Q: The target is the bleomycin resistance protein from Bacillales.

Target sequence: MKMIAAIPRFPVSLIQESILFYHKMGFEIVYSDSEYAILSMDKVEIHLFKWSETEGISKLVAQSCRIHVKKVEQFYEKYKDMNIIHPNGVLTRQNWGELDFTIIDLDNNAINFFQ

Starting minibinder: MRRARISAELAGPDATDEDAALVEVEISPVRPDGTEEPGRYVNFLLADGELYGNGVRFPADREVIRRDPAAILREPAVRAALAERFPDLEFEIA

The predicted pose of the binder on its target:
């Protein structure tokens, strides 16, 4: 038995707007229709699904993940220029030694990039 | 095999976004009585002089596609990607 990967799935209101958002971050489309998108950058894959109120929940519940990267400062400078850095997630050296920052997407999903 | 009408339009709220745009393909299966079922949609990304997504990537003239998004429906690679996604449909450009 072998696990292969973990893939974040983010709820979004508008698939097309979210695709454009993640494309500006450097992600490419693997697959997309009106309800779903599969995005990738390097070996990292993120899925987007269209959230619907018919699921018995009236409000989209944002999700989060962490992505381990190299050159975290270069990612930070790029994403800082897009004005998507979470206000409490600026590039910080944590007490346990990690250097990390957090972005927030159009639907308040969060990605913590760390090295 | 069922018939389906296909069409393509630029999608997205920002017409001034020079970096990227989406081309939305609508696939509408046709009932035996000639009426259309609700459309299904597939998105392709138009960026950096290319059209890509759903297993295809090829050079594409941004201004040609912006003026006539339906041009992508004549590309063999796009038609093959749609056929792979919807193997039971036979497409007719609307």
């Amino acid at each position: 038995m072998k696990m292969i990967a973990a893939i974040p799935r983010f709820p979004v209101s508008l698939i097309q707007e979210s695709i454009l958002f993640y494309h500006k971050m450097g992600f490419e489309i693997v697959y997309s229709d009106s309800e779903y998108a599969i995005l990738s950058m390097d070996k990292v894959e993120i899925h987007l699904f269209k959230w619907s109120e018919t699921e018995g929940i009236s409000k989209l519940v944002a999700q989060s993940c962490r992505i381990h990267v190299k050159k975290v400062e270069q990612f930070y400078e790029k994403y800082k220029d897009m004005n998507i850095i979470h206000p409490n997630g600026v590039l910080t050296r944590q007490n346990w030694g990690e250097l990390d920052f957090t972005i927030i997407d159009l639907d308040n999903n969060a990605i913590n990039f760390f090295q | 095999m069922r018939r389906a009408r296909i069409s393509a339009e630029l999608a997205g709220p920002d017409a001034t976004d020079e970096d990227a745009a989406l081309v939305e393909v609508e696939i509408s299966p046709v009932r035996p009585d000639g009426t259309e079922e609700p459309g299904r949609y597939v998105n392709f990304l138009l960026a950096d002089g290319e059209l890509y997504g759903n297993g295809v990537r090829f050079p594409a003239d941004r201004e040609v596609i912006r003026r006539d998004p339906a041009a992508i429906l004549r590309e063999p690679a796009v038609r093959a990607a749609l056929a792979e996604r919807f193997p039971d449909l036979e497409f007719e450009i609307a």

A: Every structure and binding effect discussed here is a computed prediction, not a measurement.

Q: What does P13->K do to the binder?

A: Predicted affinity is about the same. Neither proline nor lysine keeps a steady contact with the target from this loop position, so the starting design remains the current lead.

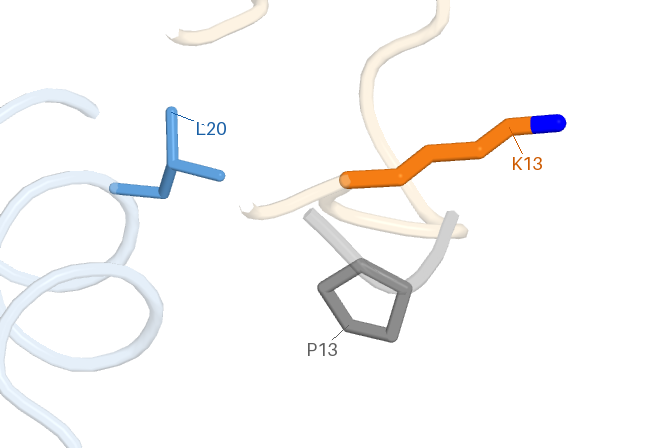
P13->K near target L20, with the old binder overlaid on the new pose, the old side chain gray, the new one orange and target residues blue. In every panel, a dashed line is a polar contact in that particular model; the text counts only contacts that most of the models share.

Q: And N54->R, in another binder loop?

A: It is predicted to impair binding severely. N54 makes a backbone-to-backbone hydrogen bond with target V30 and also bonds to the backbone of target S32. With arginine, the complex cannot be modelled reliably. Its long, charged side chain probably cannot fit where the chains come so close.

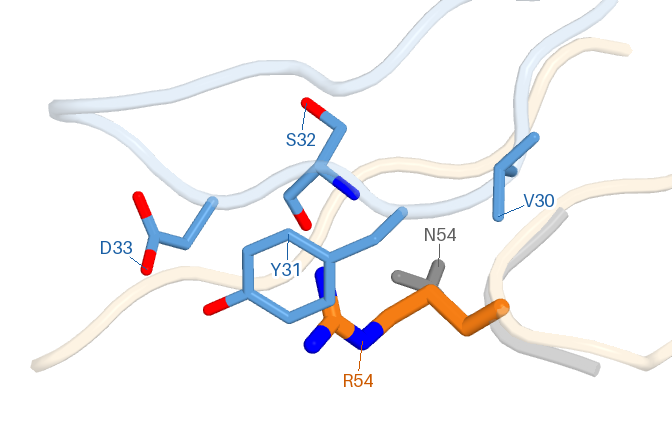
N54->R overlaid on the earlier pose, with target V30, Y31, S32 and D33.

Q: How does V42->A fare?

A: It underperforms badly in silico. V42, in the binder's third strand, only grazes target S32 and D33, yet with alanine the binding mode becomes uncertain. Those faint contacts hardly explain it; alanine may leave a gap or support the strand less well.

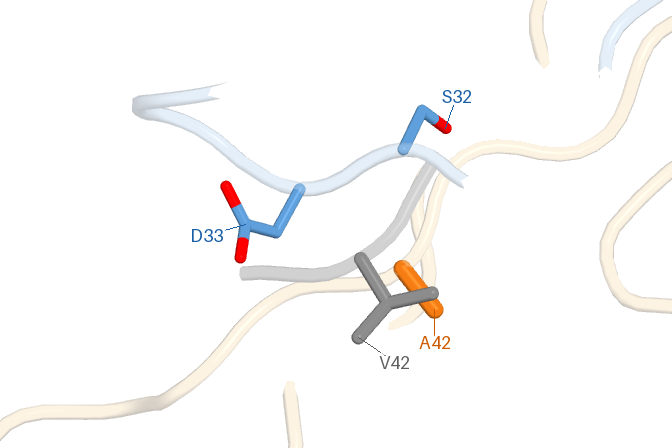
V42->A with target S32 and D33.

Q: What about A47->V, along the same strand?

A: Predicted affinity is far lower. A47 lightly brushes target H23, and the valine design has no dependable placement on the target. There may be too little room for a branched side chain.

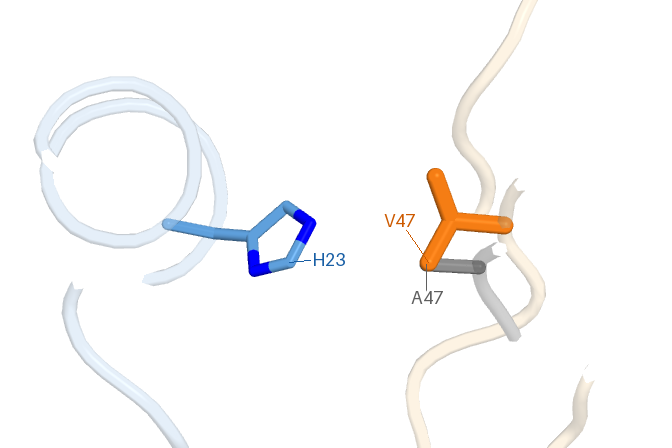
A47->V with target H23.

Q: What happens with N43->A?

A: This design is inferior by the score. Binder N43 hydrogen-bonds to target Q16 and S32, rests against Q16, pairs backbones with S32 and bonds to the backbone of D33. Alanine leaves the docking in doubt, probably because it lacks the amide that links the target's helix and strand.

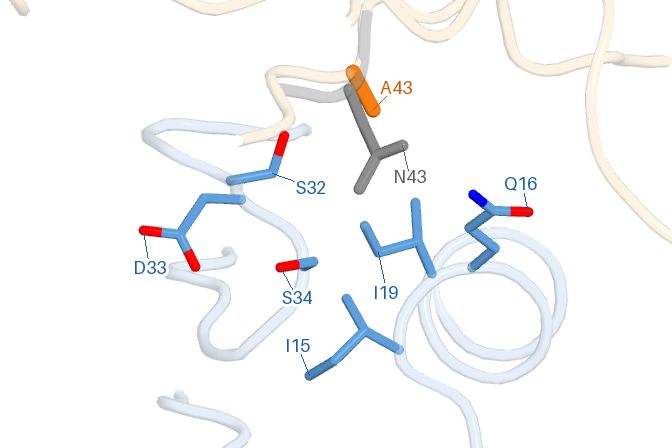
N43->A with target I15, Q16, I19, S32, D33 and S34.

Q: How does P13->F compare?

A: It is level with the current lead in silico. Where proline has no lasting contact, phenylalanine just reaches target L20, apparently too lightly to matter. Proline stays.

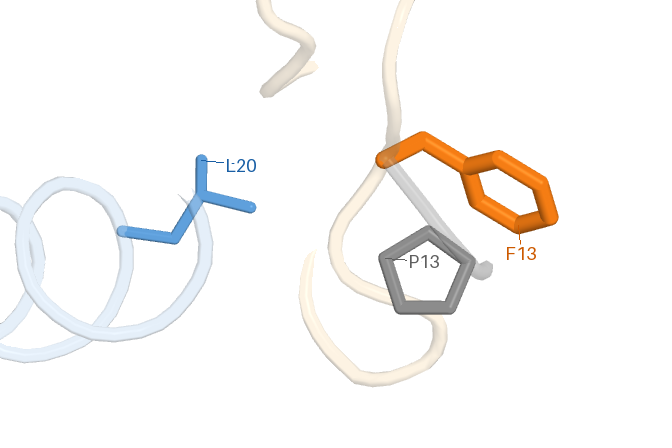
P13->F with target L20, the old binder overlaid on the new pose.

Q: What comes of A11->Y, in the binder's first strand?

A: It is predicted to improve binding and becomes the current lead. Alanine only skims target Q16, whereas tyrosine lies against Q16, E17 and L20 and hydrogen-bonds to E17. Binder L22 also gains contact with target I19. A broad ring with a polar tip seems to suit this partly polar, partly greasy surface.

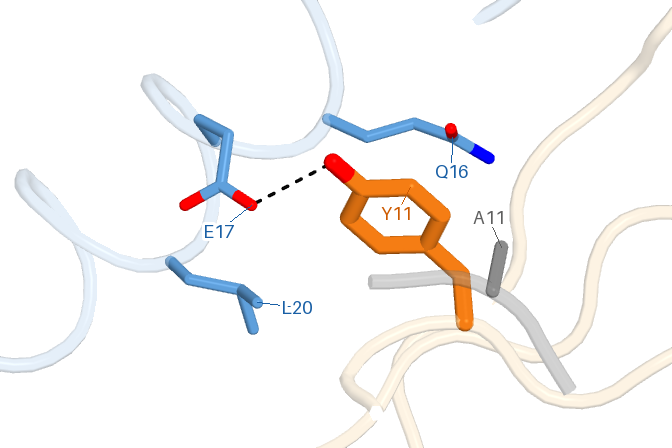
A11->Y with target Q16, E17 and L20.

Q: With Y11 in place, what does A47->L do?

A: Predicted binding is greatly diminished. Alanine's light touch on target H23 gives way to an unresolved binding mode. Both leucine and valine fare poorly, which suggests that the problem is bulk.

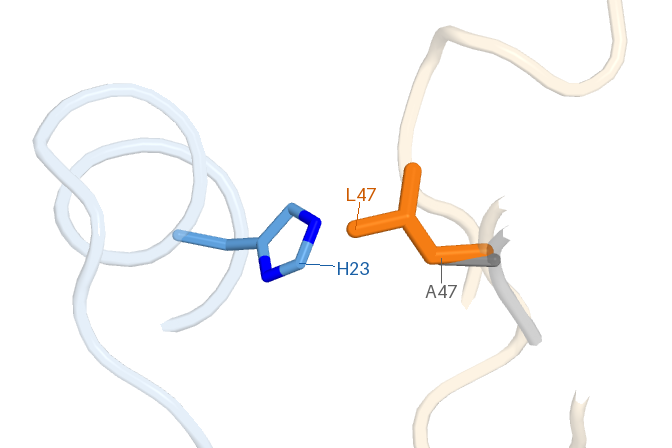
A47->L overlaid on the earlier pose, with target H23.

Q: And L45->V?

A: It underperforms the current lead in silico. L45, in the binder's third strand, nestles against target H23 and I29. The valine design cannot be placed with confidence; the shorter side chain probably fails to span that patch.

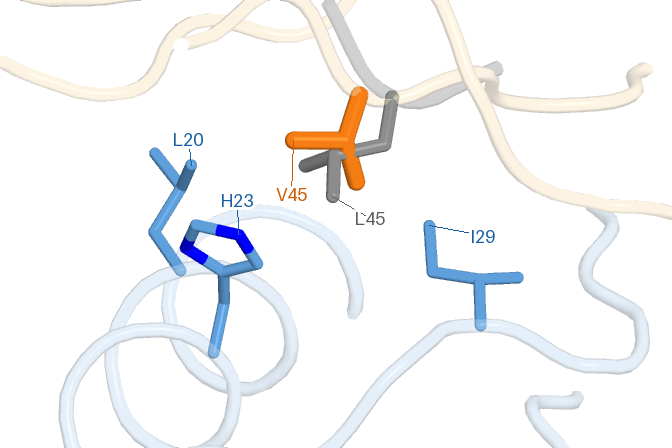
L45->V with target L20, H23 and I29.

Q: What about L45->P?

A: Predicted affinity drops sharply. No trustworthy arrangement replaces leucine's fit against target H23 and I29. Proline also lacks leucine's reach, and its rigid ring and missing backbone NH probably disturb the strand as well.

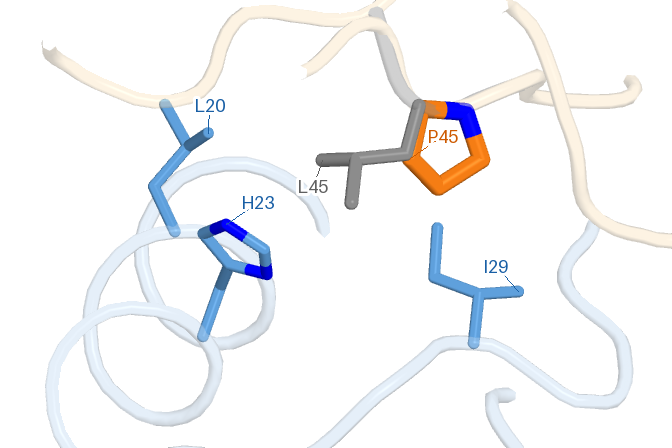
L45->P overlaid on the earlier pose, with target L20, H23 and I29.

Q: How does Y11->L turn out?

A: It is far inferior by the score, and its position on the target is unclear. Leucine lacks the flat ring that covers target Q16, E17 and L20 and the hydroxyl that bonds to E17. Since alanine is tolerated here, those losses seem only part of the story; leucine's branched shape may also fit poorly.

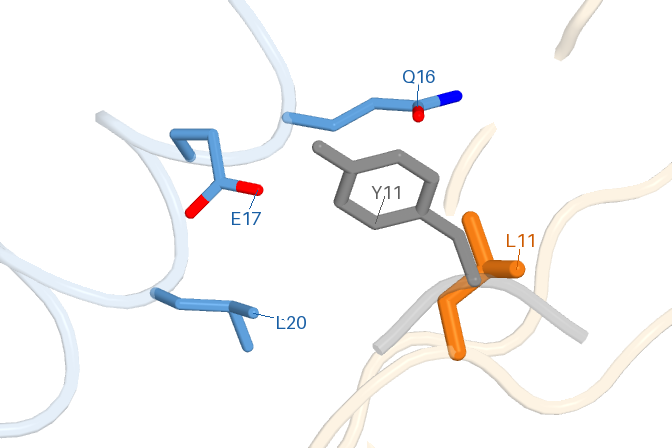
Y11->L with target Q16, E17 and L20.

Q: What is the effect of A20->T, in a binder loop?

A: The mutation is predicted to impair binding. Alanine sits snugly against target H23, while threonine only grazes target H23 and L20, and binder L45 loses its contact with target I29. The extra bulk may nudge the surfaces apart.

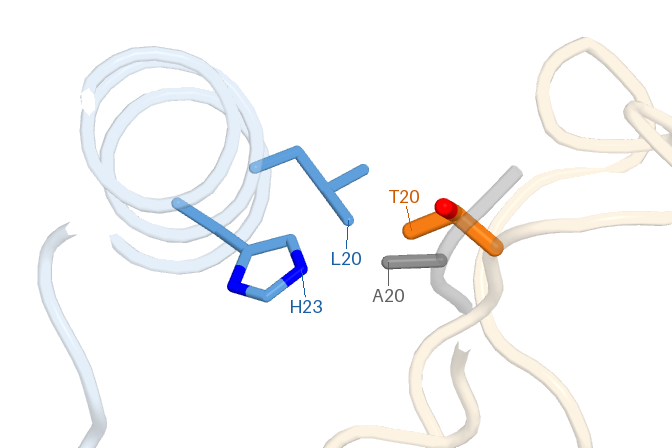
A20->T with target L20 and H23.

Q: And L22->I, in the binder's second strand?

A: It outperforms the current lead in silico and takes its place. Isoleucine meets the same target residues as leucine, Q16, I19 and L20, while binder Y52 loses its hydrogen bond to target H23. The contacts do not explain the gain, though isoleucine's branching close to the backbone generally suits strands.

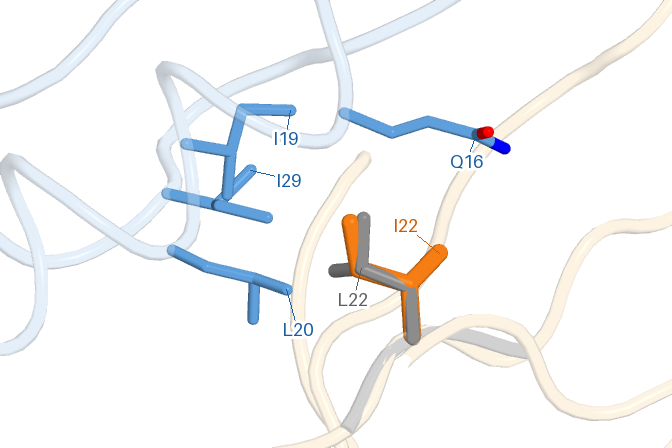
L22->I with target Q16, I19, L20 and I29.

Q: What does P13->K do on this A11->Y/L22->I background?

A: Predicted affinity is essentially unchanged. Proline now brushes target L20 and lysine makes no persistent contact, so that touch appears dispensable. The current lead stands.

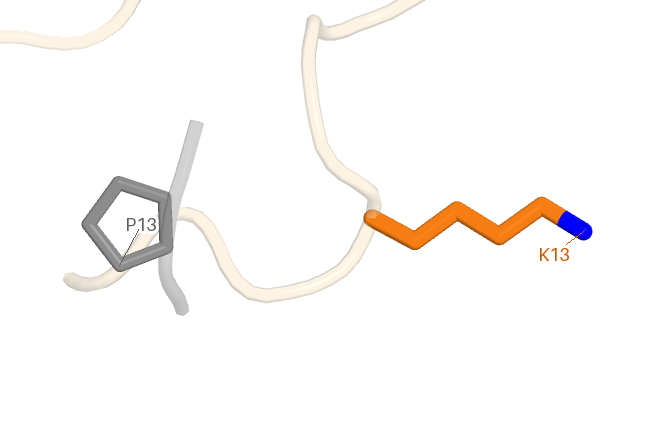
P13->K with the old binder overlaid on the new pose and no target residue close enough to draw.

Q: How does V42->L fare?

A: It is predicted to boost binding greatly, giving a new current lead. Valine only skims target S32 and D33, but leucine settles against target Y31. Binder N43 gains close contact with target S32, while binder Y41 loses a backbone hydrogen bond to target S34. Reaching the aromatic ring probably outweighs that loss, and the trend from alanine through valine to leucine fits a need for hydrophobic reach.

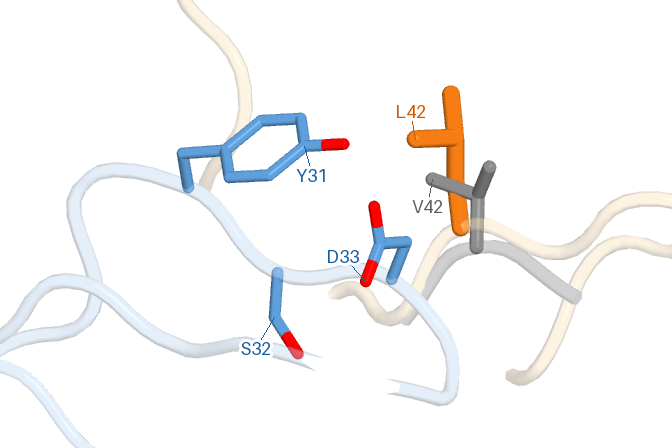
V42->L with target Y31, S32 and D33.

Q: What about A20->Y?

A: It underperforms by a wide margin in silico. Alanine fits against target H23, but tyrosine leaves no convincing model of the complex. As with threonine, space seems to be the limit.

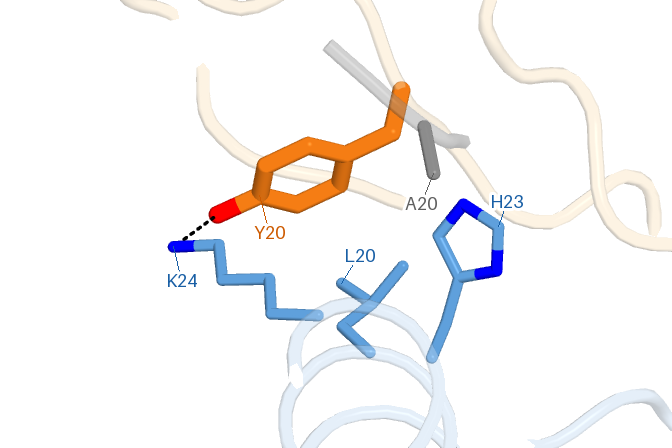
A20->Y with target L20, H23 and K24.

Q: Which design comes out best overall?

A: The one carrying A11->Y/L22->I/V42->L. Its predicted affinity is far higher than the starting design's, and its interface is confidently modelled.

Final sequence: MRRARISAELYGPDATDEDAAIVEVEISPVRPDGTEEPGRYLNFLLADGELYGNGVRFPADREVIRRDPAAILREPAVRAALAERFPDLEFEIA

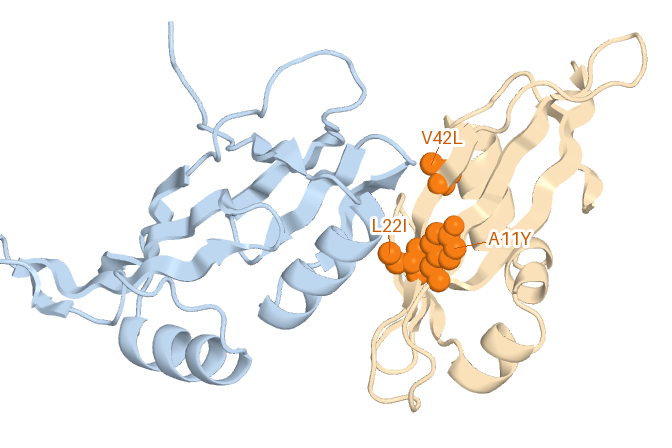
The final complex, with the target pale blue, the binder pale orange and the side chains that differ from the start as orange spheres.

Q: What does this target want from a binder?

A: The predictions favor covering both its helix, from Q16 to H23, and its strand, from E28 to D33. Against the helix, they favor tyrosine at binder position 11 and isoleucine at 22, although in the final model Y11 retains close contact only with target Q16. Leucine suits binder position 45, spanning target H23 and I29, and position 42, against target Y31. The binder's N43 and N54 anchor the target strand through hydrogen bonds, with N43 also reaching target Q16.

Other modelled contacts are untested by mutation: binder E24 bonds to target Q16, binder R57 forms a salt bridge with target E28, and the binder's Y41, Y52 and R85 lie against the target's S34, E28 and I29, and Y31, respectively.

The predictions favor keeping alanine at binder positions 20 and 47, beside target H23. They argue against shortening 42, 43 or 45, and against proline at 45, leucine at 11 or arginine at 54. Position 13 accepts lysine or phenylalanine with little predicted effect.